A minibinder against a Paracoccaceae ECF sigma factor

Our target was an RNA polymerase sigma-70 factor of the ECF subfamily from Paracoccaceae, or possibly one domain of it.

The target sequence was: MFSERHHDWLRGFRRPLFGYACALTTDTASAEDLYHDALVRAMAARSVPVEQISFRVWMFRILRNLWIDGLRARQRQDALLDEETGVDCDARGLTGGEERVVNQLAVRQAFMLLSKPHRDVLALVDIAGFSYDEAATLLNVPRGTVMSRVSRARSALACRLAEGPVVALPLRRGRAQ

The starting minibinder, 63 residues long, was: MSRRKRQYLALYEQLREYFTPEEAARFEELMSQPDANPSDFVRLLIAAHKNELLEQRERRRRR

Co-folded model of the target and the binder:
Amino acid sequence: MFSERHHDWLRGFRRPLFGYACALTTDTASAEDLYHDALVRAMAARSVPVEQISFRVWMFRILRNLWIDGLRARQRQDALLDEETGVDCDARGLTGGEERVVNQLAVRQAFMLLSKPHRDVLALVDIAGFSYDEAATLLNVPRGTVMSRVSRARSALACRLAEGPVVALPLRRGRAQ
Amino acid sequence: MSRRKRQYLALYEQLREYFTPEEAARFEELMSQPDANPSDFVRLLIAAHKNELLEQRERRRRR
């Protein structure tokens, strides 16, 4: 059961937790749903970690597991629709839909184009602020595996950002006027 | 300046309001370094993007 201590700890990391949800999802509404569902699942749990670090890792793991469950459900649904109609359900936001991506900030566009494993590891380390040891515990992999995945994910994002549309630098208005 | 640095600079300018003063100073320092690691720019851009998402959520909740 959540105690006053658990509520205090949650207040300390709820912003990184929401940021993690944002990094895993395609829009703010989906991030809110994922975040809320994770809190509901956590508050209904019969057993809650009694130490702060364990509680933080556990809370993020609940959110991540809900995200994974959603991915698996979507994959099954997409396969059924592809077989029945030939319509790609990943195209609910138009799979590879250039129009949808063009209307977002370039950094969000690049982040959304990362593979899901790359998004996940960057979201844990660079957005949620997990140490490599904490991320290794959450992901159940060696610390060195986390380090190499973060390095590869950052490189992938760097390439995506460098390949984006060239944005004209703003002219300094006071210079000419 | 390289094409990559021009792209990162343009992204920085788009997100400037979401950089803390410390993050902005670090970004400008990296711009002055010929051998700056692209990953260092990316980390700052990710941090600014996170701040943008969180600030926009707070604005909606405050009305």

Every structure and effect I describe was predicted by computer, and none was confirmed by experiment.

We began in the binder's first helix, with Q14A. With this mutation, predicted binding came out stronger than for the starting design. The glutamine had only grazed the target's A106 and V167. The alanine settled against the target's N103, and its backbone made a hydrogen bond to Q104, while the binder's L11 picked up the target's V166. One reading is that a shorter side chain let the helix sit more snugly. This variant became the template, by which I mean the best design so far, on which the next step was built.

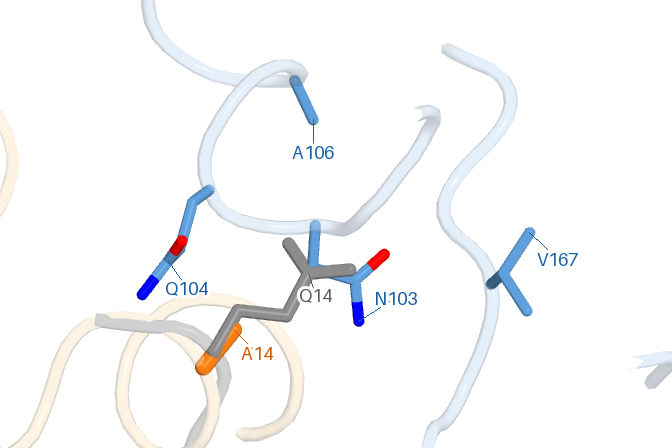
Q14A, with the old side chain in gray, the new one in orange, and target residues N103, Q104, A106 and V167 in blue. The close-ups each come from a single predicted structure, whose polar contacts are dashed; a bond that most other predictions lack is treated as absent in the text.

The next step paired R4A in helix 1 with L54W in helix 3. The prediction was that, if both were made, binding would probably improve. At position 4, alanine kept little of the arginine's contact with the target's A162, and the binder's Q7 lost its hydrogen bond to that residue's backbone. At position 54, leucine had rested on the target's R15 alone, whereas tryptophan spread across R14, R15 and F18. The binder's N51 also gained a hydrogen bond to the target's R15. A broad aromatic ring suits arginine and phenylalanine neighbors, but the mutations came together, so I cannot assign the credit. Both entered the template.

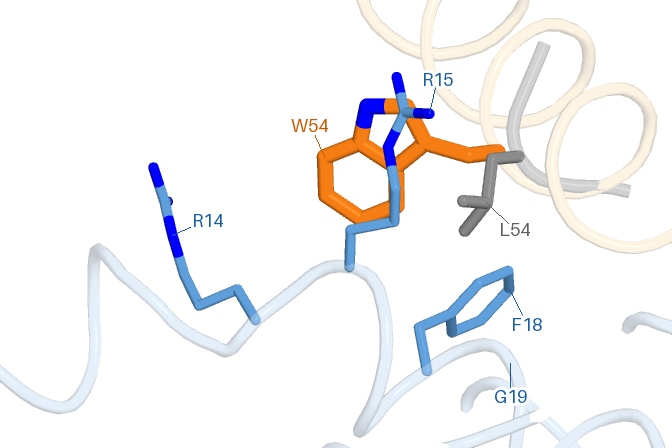
L54W beside target residues R14, R15, F18 and G19.

Then came R57H, further along helix 3. This variant was about the same as the template in predicted binding. Arginine had lain against the target's F18, E32 and Y35, forming a salt bridge with E32. Histidine kept those neighbors and offered E32 a hydrogen bond instead, which may have been an adequate substitute. The template kept R57.

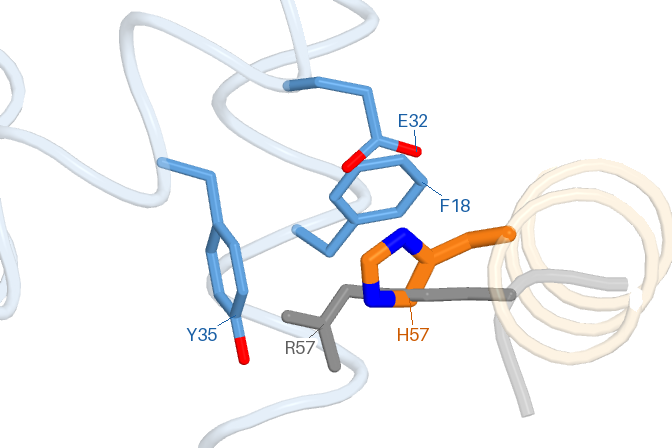
R57H with target residues F18, E32 and Y35.

The following step combined A14V, H49F and E52H, and the computed call was weakened binding relative to the template. Valine pressed on the target's N103, which the alanine by now only brushed. Phenylalanine kept the old histidine's contact with the target's V107 and added R108, while the new histidine at 52 leaned more fully on the target's Q104. So every mutated position made more contact, which leaves the loss unexplained. None of these mutations was kept.

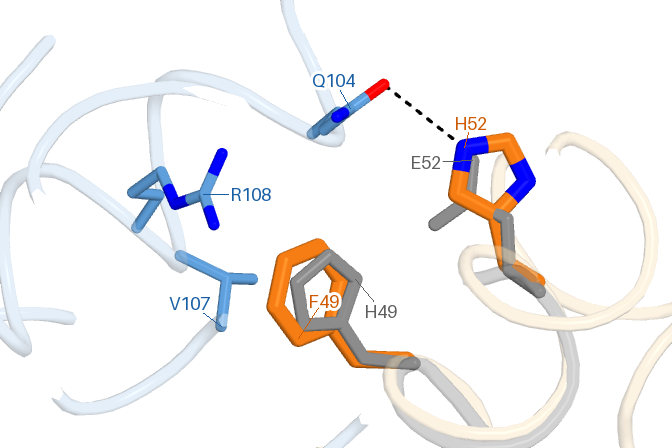
H49F and E52H near target residues Q104, V107 and R108.

Next was L45R, in helix 3. This variant was predicted to bind far less strongly than the template. Leucine had made only glancing contact with the target's L161, and with arginine there the binder could not be placed reliably, so I have no new contacts to report. A long, charged side chain may have been unwelcome beside that hydrophobic surface, or it may have disturbed the binder's own fold. L45 stayed.

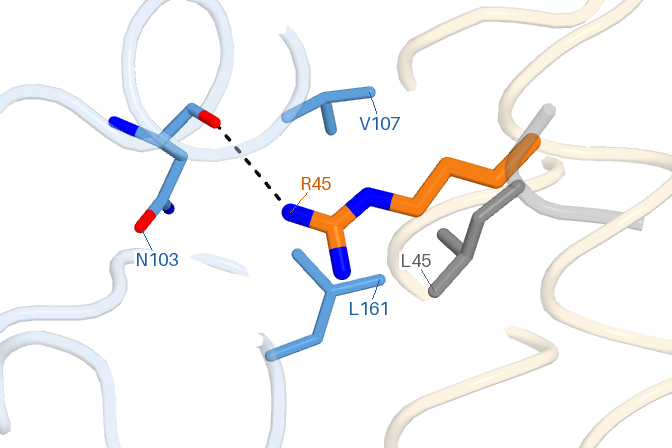
L45R with target residues N103, V107 and L161.

I46K and W54Y were then tried together. Against the target, this variant performed far worse than the template in the prediction. The binder's I46 had nestled against the target's I127 and L157, and W54 had covered the target's R14, R15 and F18. Again, no trustworthy arrangement of the complex emerged. I suspect the cost of burying a lysine among hydrophobic residues, although the tyrosine's part was not separated out. The template was unchanged.

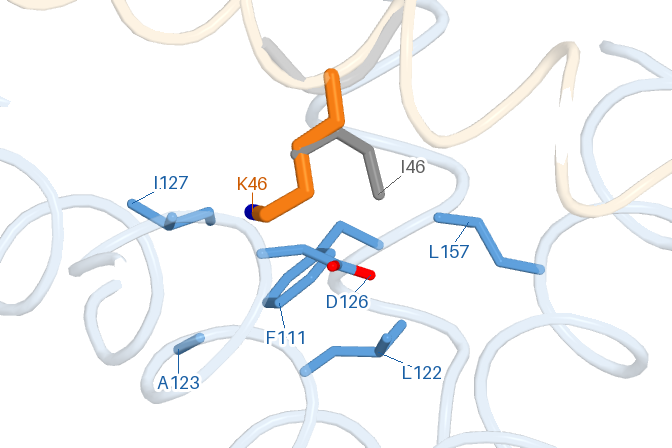
I46K, with the variant laid onto the earlier design's pose, among target residues F111, L122, D126, I127 and L157.

The next step made I46L and H49D. With these mutations, modelled binding came out stronger than for the template. Leucine kept the isoleucine's contact with the target's L157 and met F111 in place of I127. Aspartate, like the histidine before it, sat on the target's V107, but it also reached R108 and formed a salt bridge. The binder's L53 came against that arginine too. A reshaped hydrophobic contact and a complementary charge were both plausible contributors, and both mutations were carried forward.

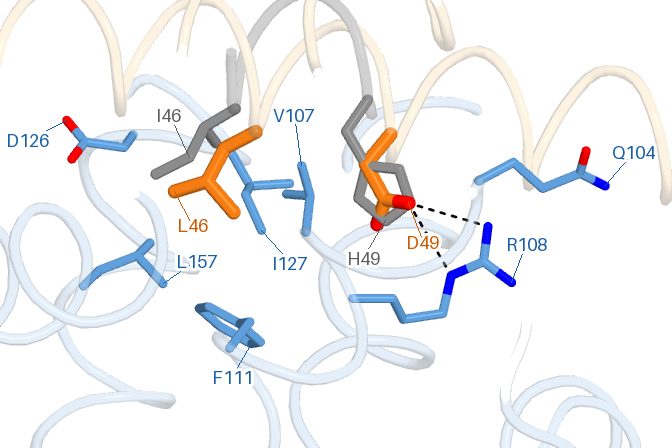
I46L and H49D with target residues including V107, R108, F111, I127 and L157.

E52R reversed a charge one turn along the helix. If this mutation were made, the prediction said, binding would probably improve. Notice that the glutamate had formed its own salt bridge with the target's R108, while the arginine merely skimmed Q104, L105 and R108. The gains lay elsewhere: the binder's A14 met the target's Q104, and the binder's K50 and E55 engaged the target's R15, the latter through a salt bridge. A close approach of like charges, between the binder's R61 and the target's R14, also disappeared. The benefit may therefore have been indirect. R52 joined the template.

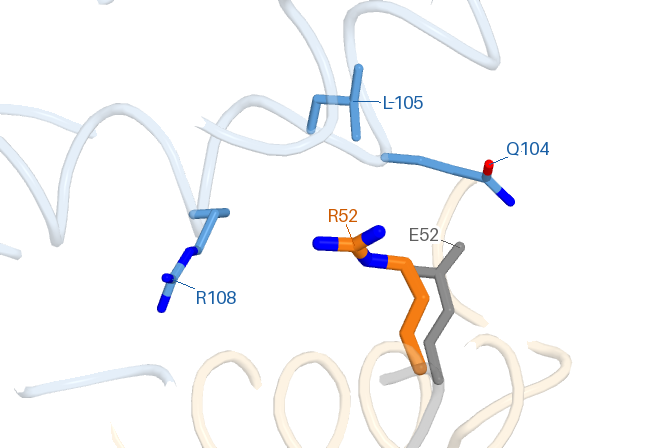
E52R beside target residues Q104, L105 and R108.

Q7R, E17R and S39G came as a set. The variant was a binder of about the same predicted strength as the template. Q7 had touched the target's A162 and V166 and hydrogen-bonded to the backbone of G164; arginine rested on A162 and G164 without that bond. Position 17 lost its faint contact with the target's Q104, and glycine gave up most of the serine's contact with the target's R154. Elsewhere, the binder's L46 gained the target's L122, while the binder's R43 lost a salt bridge to the target's D126. Perhaps these changes offset one another. None was adopted.

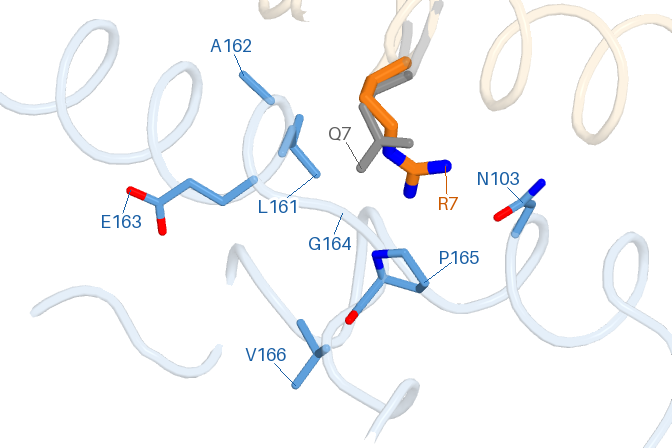
Q7R with target residues including L161, A162, G164 and V166.

For the next pair, E17Q and K50A, the computed verdict was weaker binding than the template's. Glutamine at 17 found no lasting partner. The lysine had stretched across the target's R15, P16 and I127, whereas alanine scarcely reached G19 and I127. The binder shifted, making some new contacts but losing those of its R3 and Q7 around the target's A162 and G164. Either mutation could have contributed, and the template stood.

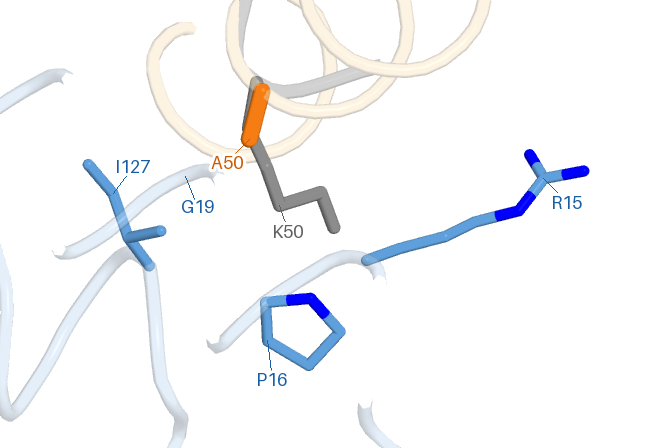
K50A near target residues R15, P16, G19 and I127.

K50A was then combined with Q7R and A10Q. This variant was expected to bind far less strongly than the template. Arginine at 7 made only light contact with the target's A162 and V167, glutamine at 10 lost even the alanine's faint contacts, and alanine at 50 just brushed the target's I127. The binder moved again, and its Y8 lost both a hydrogen bond to the backbone of the target's A158 and its packing against L161. A loosened helix 1 could explain the drop, though I cannot pin it on one mutation. The set was dropped.

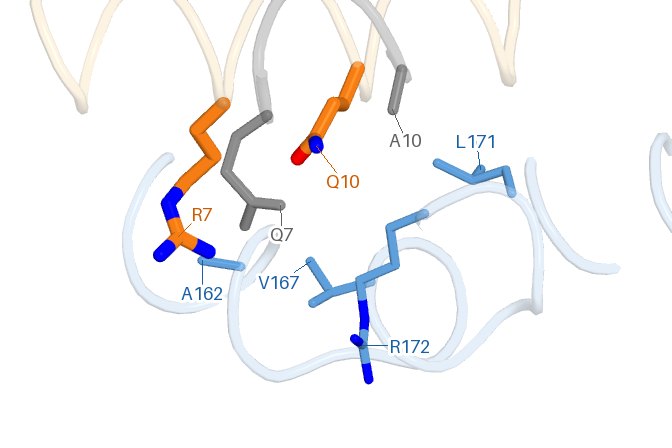
Q7R and A10Q, with the old binder laid onto the new pose, near target residues A162, V167, L171 and R172.

The following step took Q7R alone. Against the target, its predicted performance was on par with the template's. Arginine retained the glutamine's contacts with the target's A162 and V166, and hydrogen-bonded to the backbone at L161, G164 and P165, while the binder's L11 lost the target's V166. Exposed hydrogen bonds compete with water, which may be why the extra ones bought nothing. Q7R alone thus did not reproduce the previous loss. The template kept Q7.

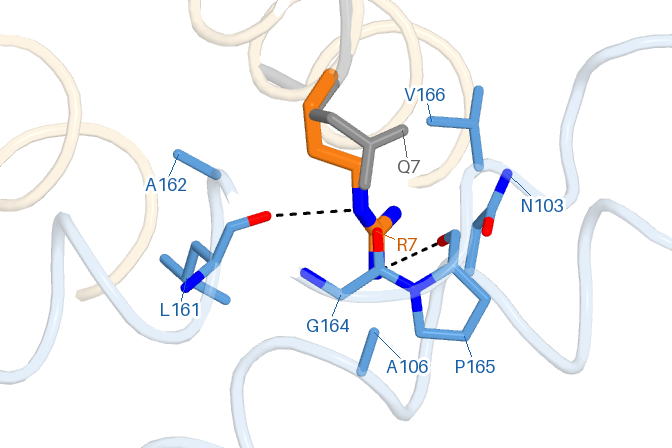
Q7R among target residues L161, A162, G164, P165 and V166.

Back in helix 3, with W54Q, computed binding came out about equal to the template's. Glutamine gave up the ring's contacts with the target's R14 and F18, but stayed against R15 and hydrogen-bonded to its backbone. The binder's K50, N51 and E55 lost interactions with that arginine, while its R60 gained the target's T28. Apparently a large aromatic residue was not essential here, although W54 remained in the template.

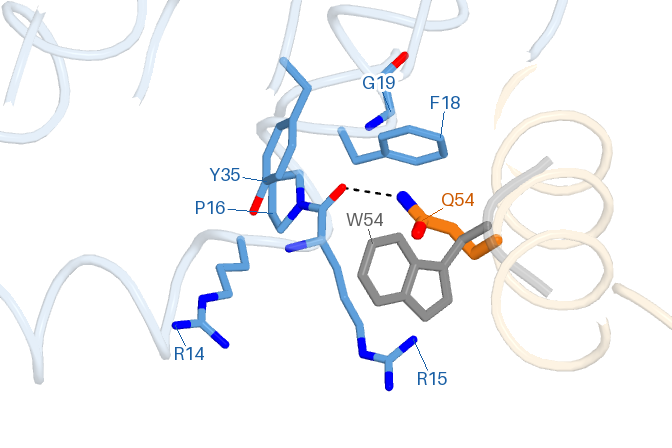
W54Q with target residues including R14, R15, P16 and F18.

S39G was also tried alone. If it were made, predicted binding would probably be left about where it was. As before, glycine retained little of the serine's contact with the target's R154, the binder's L46 gained the target's L122, and the binder's R43 lost its salt bridge to the target's D126. The serine side chain seemed dispensable, but removing it brought no advantage, so it stayed.

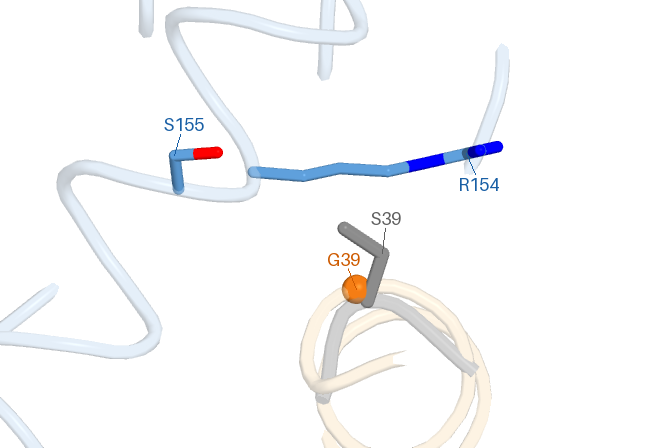
S39G beside target residues R154 and S155.

Then came E17F, in helix 1. This variant was a far weaker predicted binder than the template. Glutamate had sat at the edge of the interface, hardly touching the target's Q104. Phenylalanine lay against R173, near the end of the target sequence, and the binder shifted. Helix 3 gained some contacts, but the binder's R3, Q7 and Y8 lost interactions with the target's A162 and G164. Since arginine at 17 had been tolerated in combination, I suspect the aromatic ring favored a poorer placement, rather than that the negative charge was essential. E17 was retained.

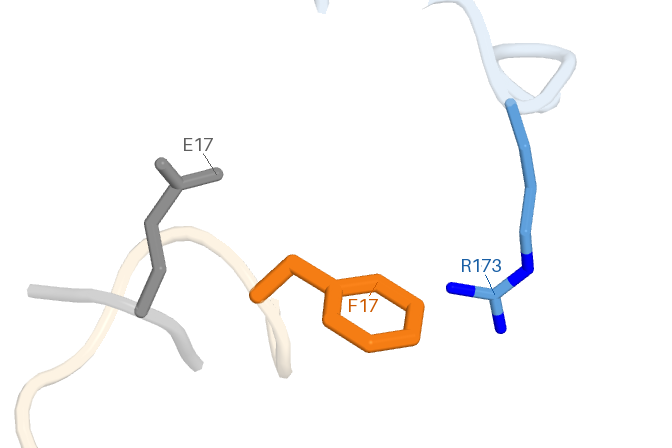
E17F and target residue R173, with the old binder laid onto the new pose.

Another step brought together A10Q, V42A and K50A. The computed call was improved binding relative to the template. Glutamine at 10 only grazed the target's N103. Alanine at 42 kept the valine's contacts with the target's L157 and A158, and alanine at 50 rested on the target's I127, giving up R15 and P16. The binder's L45, L46 and R52 gained packing against the target's L161, L122 and Q104, respectively. Remember that A10Q and K50A had fared badly alongside Q7R. A smaller residue at 42 may have let helix 3 seat more closely, but V42A was never tried alone. All three mutations were kept.

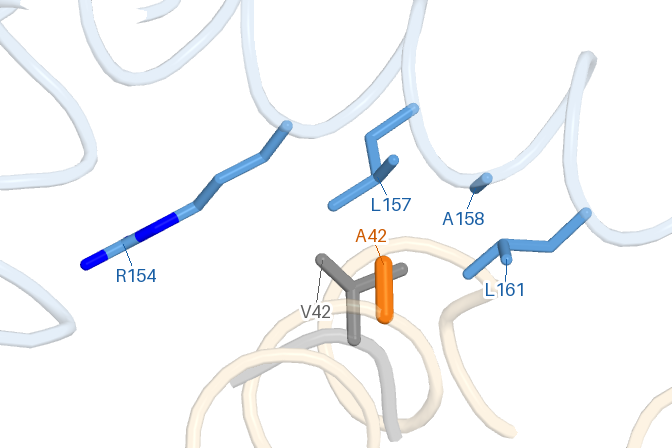
V42A with target residues R154, L157, A158 and L161.

That gave the best design overall, with a confidently modelled interface and far better predicted binding than the start. It carried R4A, A10Q, Q14A, V42A, I46L, H49D, K50A, E52R and L54W.

Its sequence was: MSRAKRQYLQLYEALREYFTPEEAARFEELMSQPDANPSDFARLLLAADANRLWEQRERRRRR

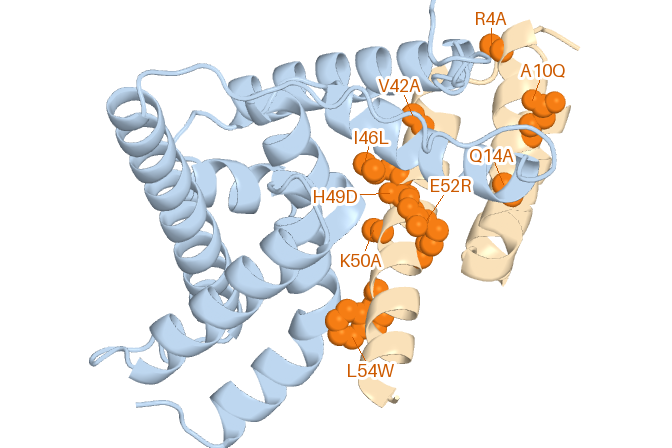
The whole final complex, with the target in pale blue, the binder in pale orange, and side chains that differ from the start as orange spheres.

So what did this target want? The predictions favored a hydrophobic center, with the binder's L11, L15, L45 and L46 covering the target's V107, F111, L122, I127, L157 and L161. They favored alanine at binder position 14 and, in combination, at 42 and 50. Around that center, the binder's Y8 held the backbone of the target's A158, its D49 lay by the target's R108, and its R43 paired with the target's D126. Further along, binder position 54 accepted tryptophan or glutamine against the target's R15, and 57 accepted arginine or histidine against the target's F18, E32 and Y35. At binder position 52, arginine was preferred to glutamate.

The predictions argued against a positive charge at binder position 45 and probably 46, against phenylalanine at 17, and against combinations that pulled helix 1 from its contacts around the target's A162. They favored a close fit of both helices, and simply adding contacts did not reliably deliver it.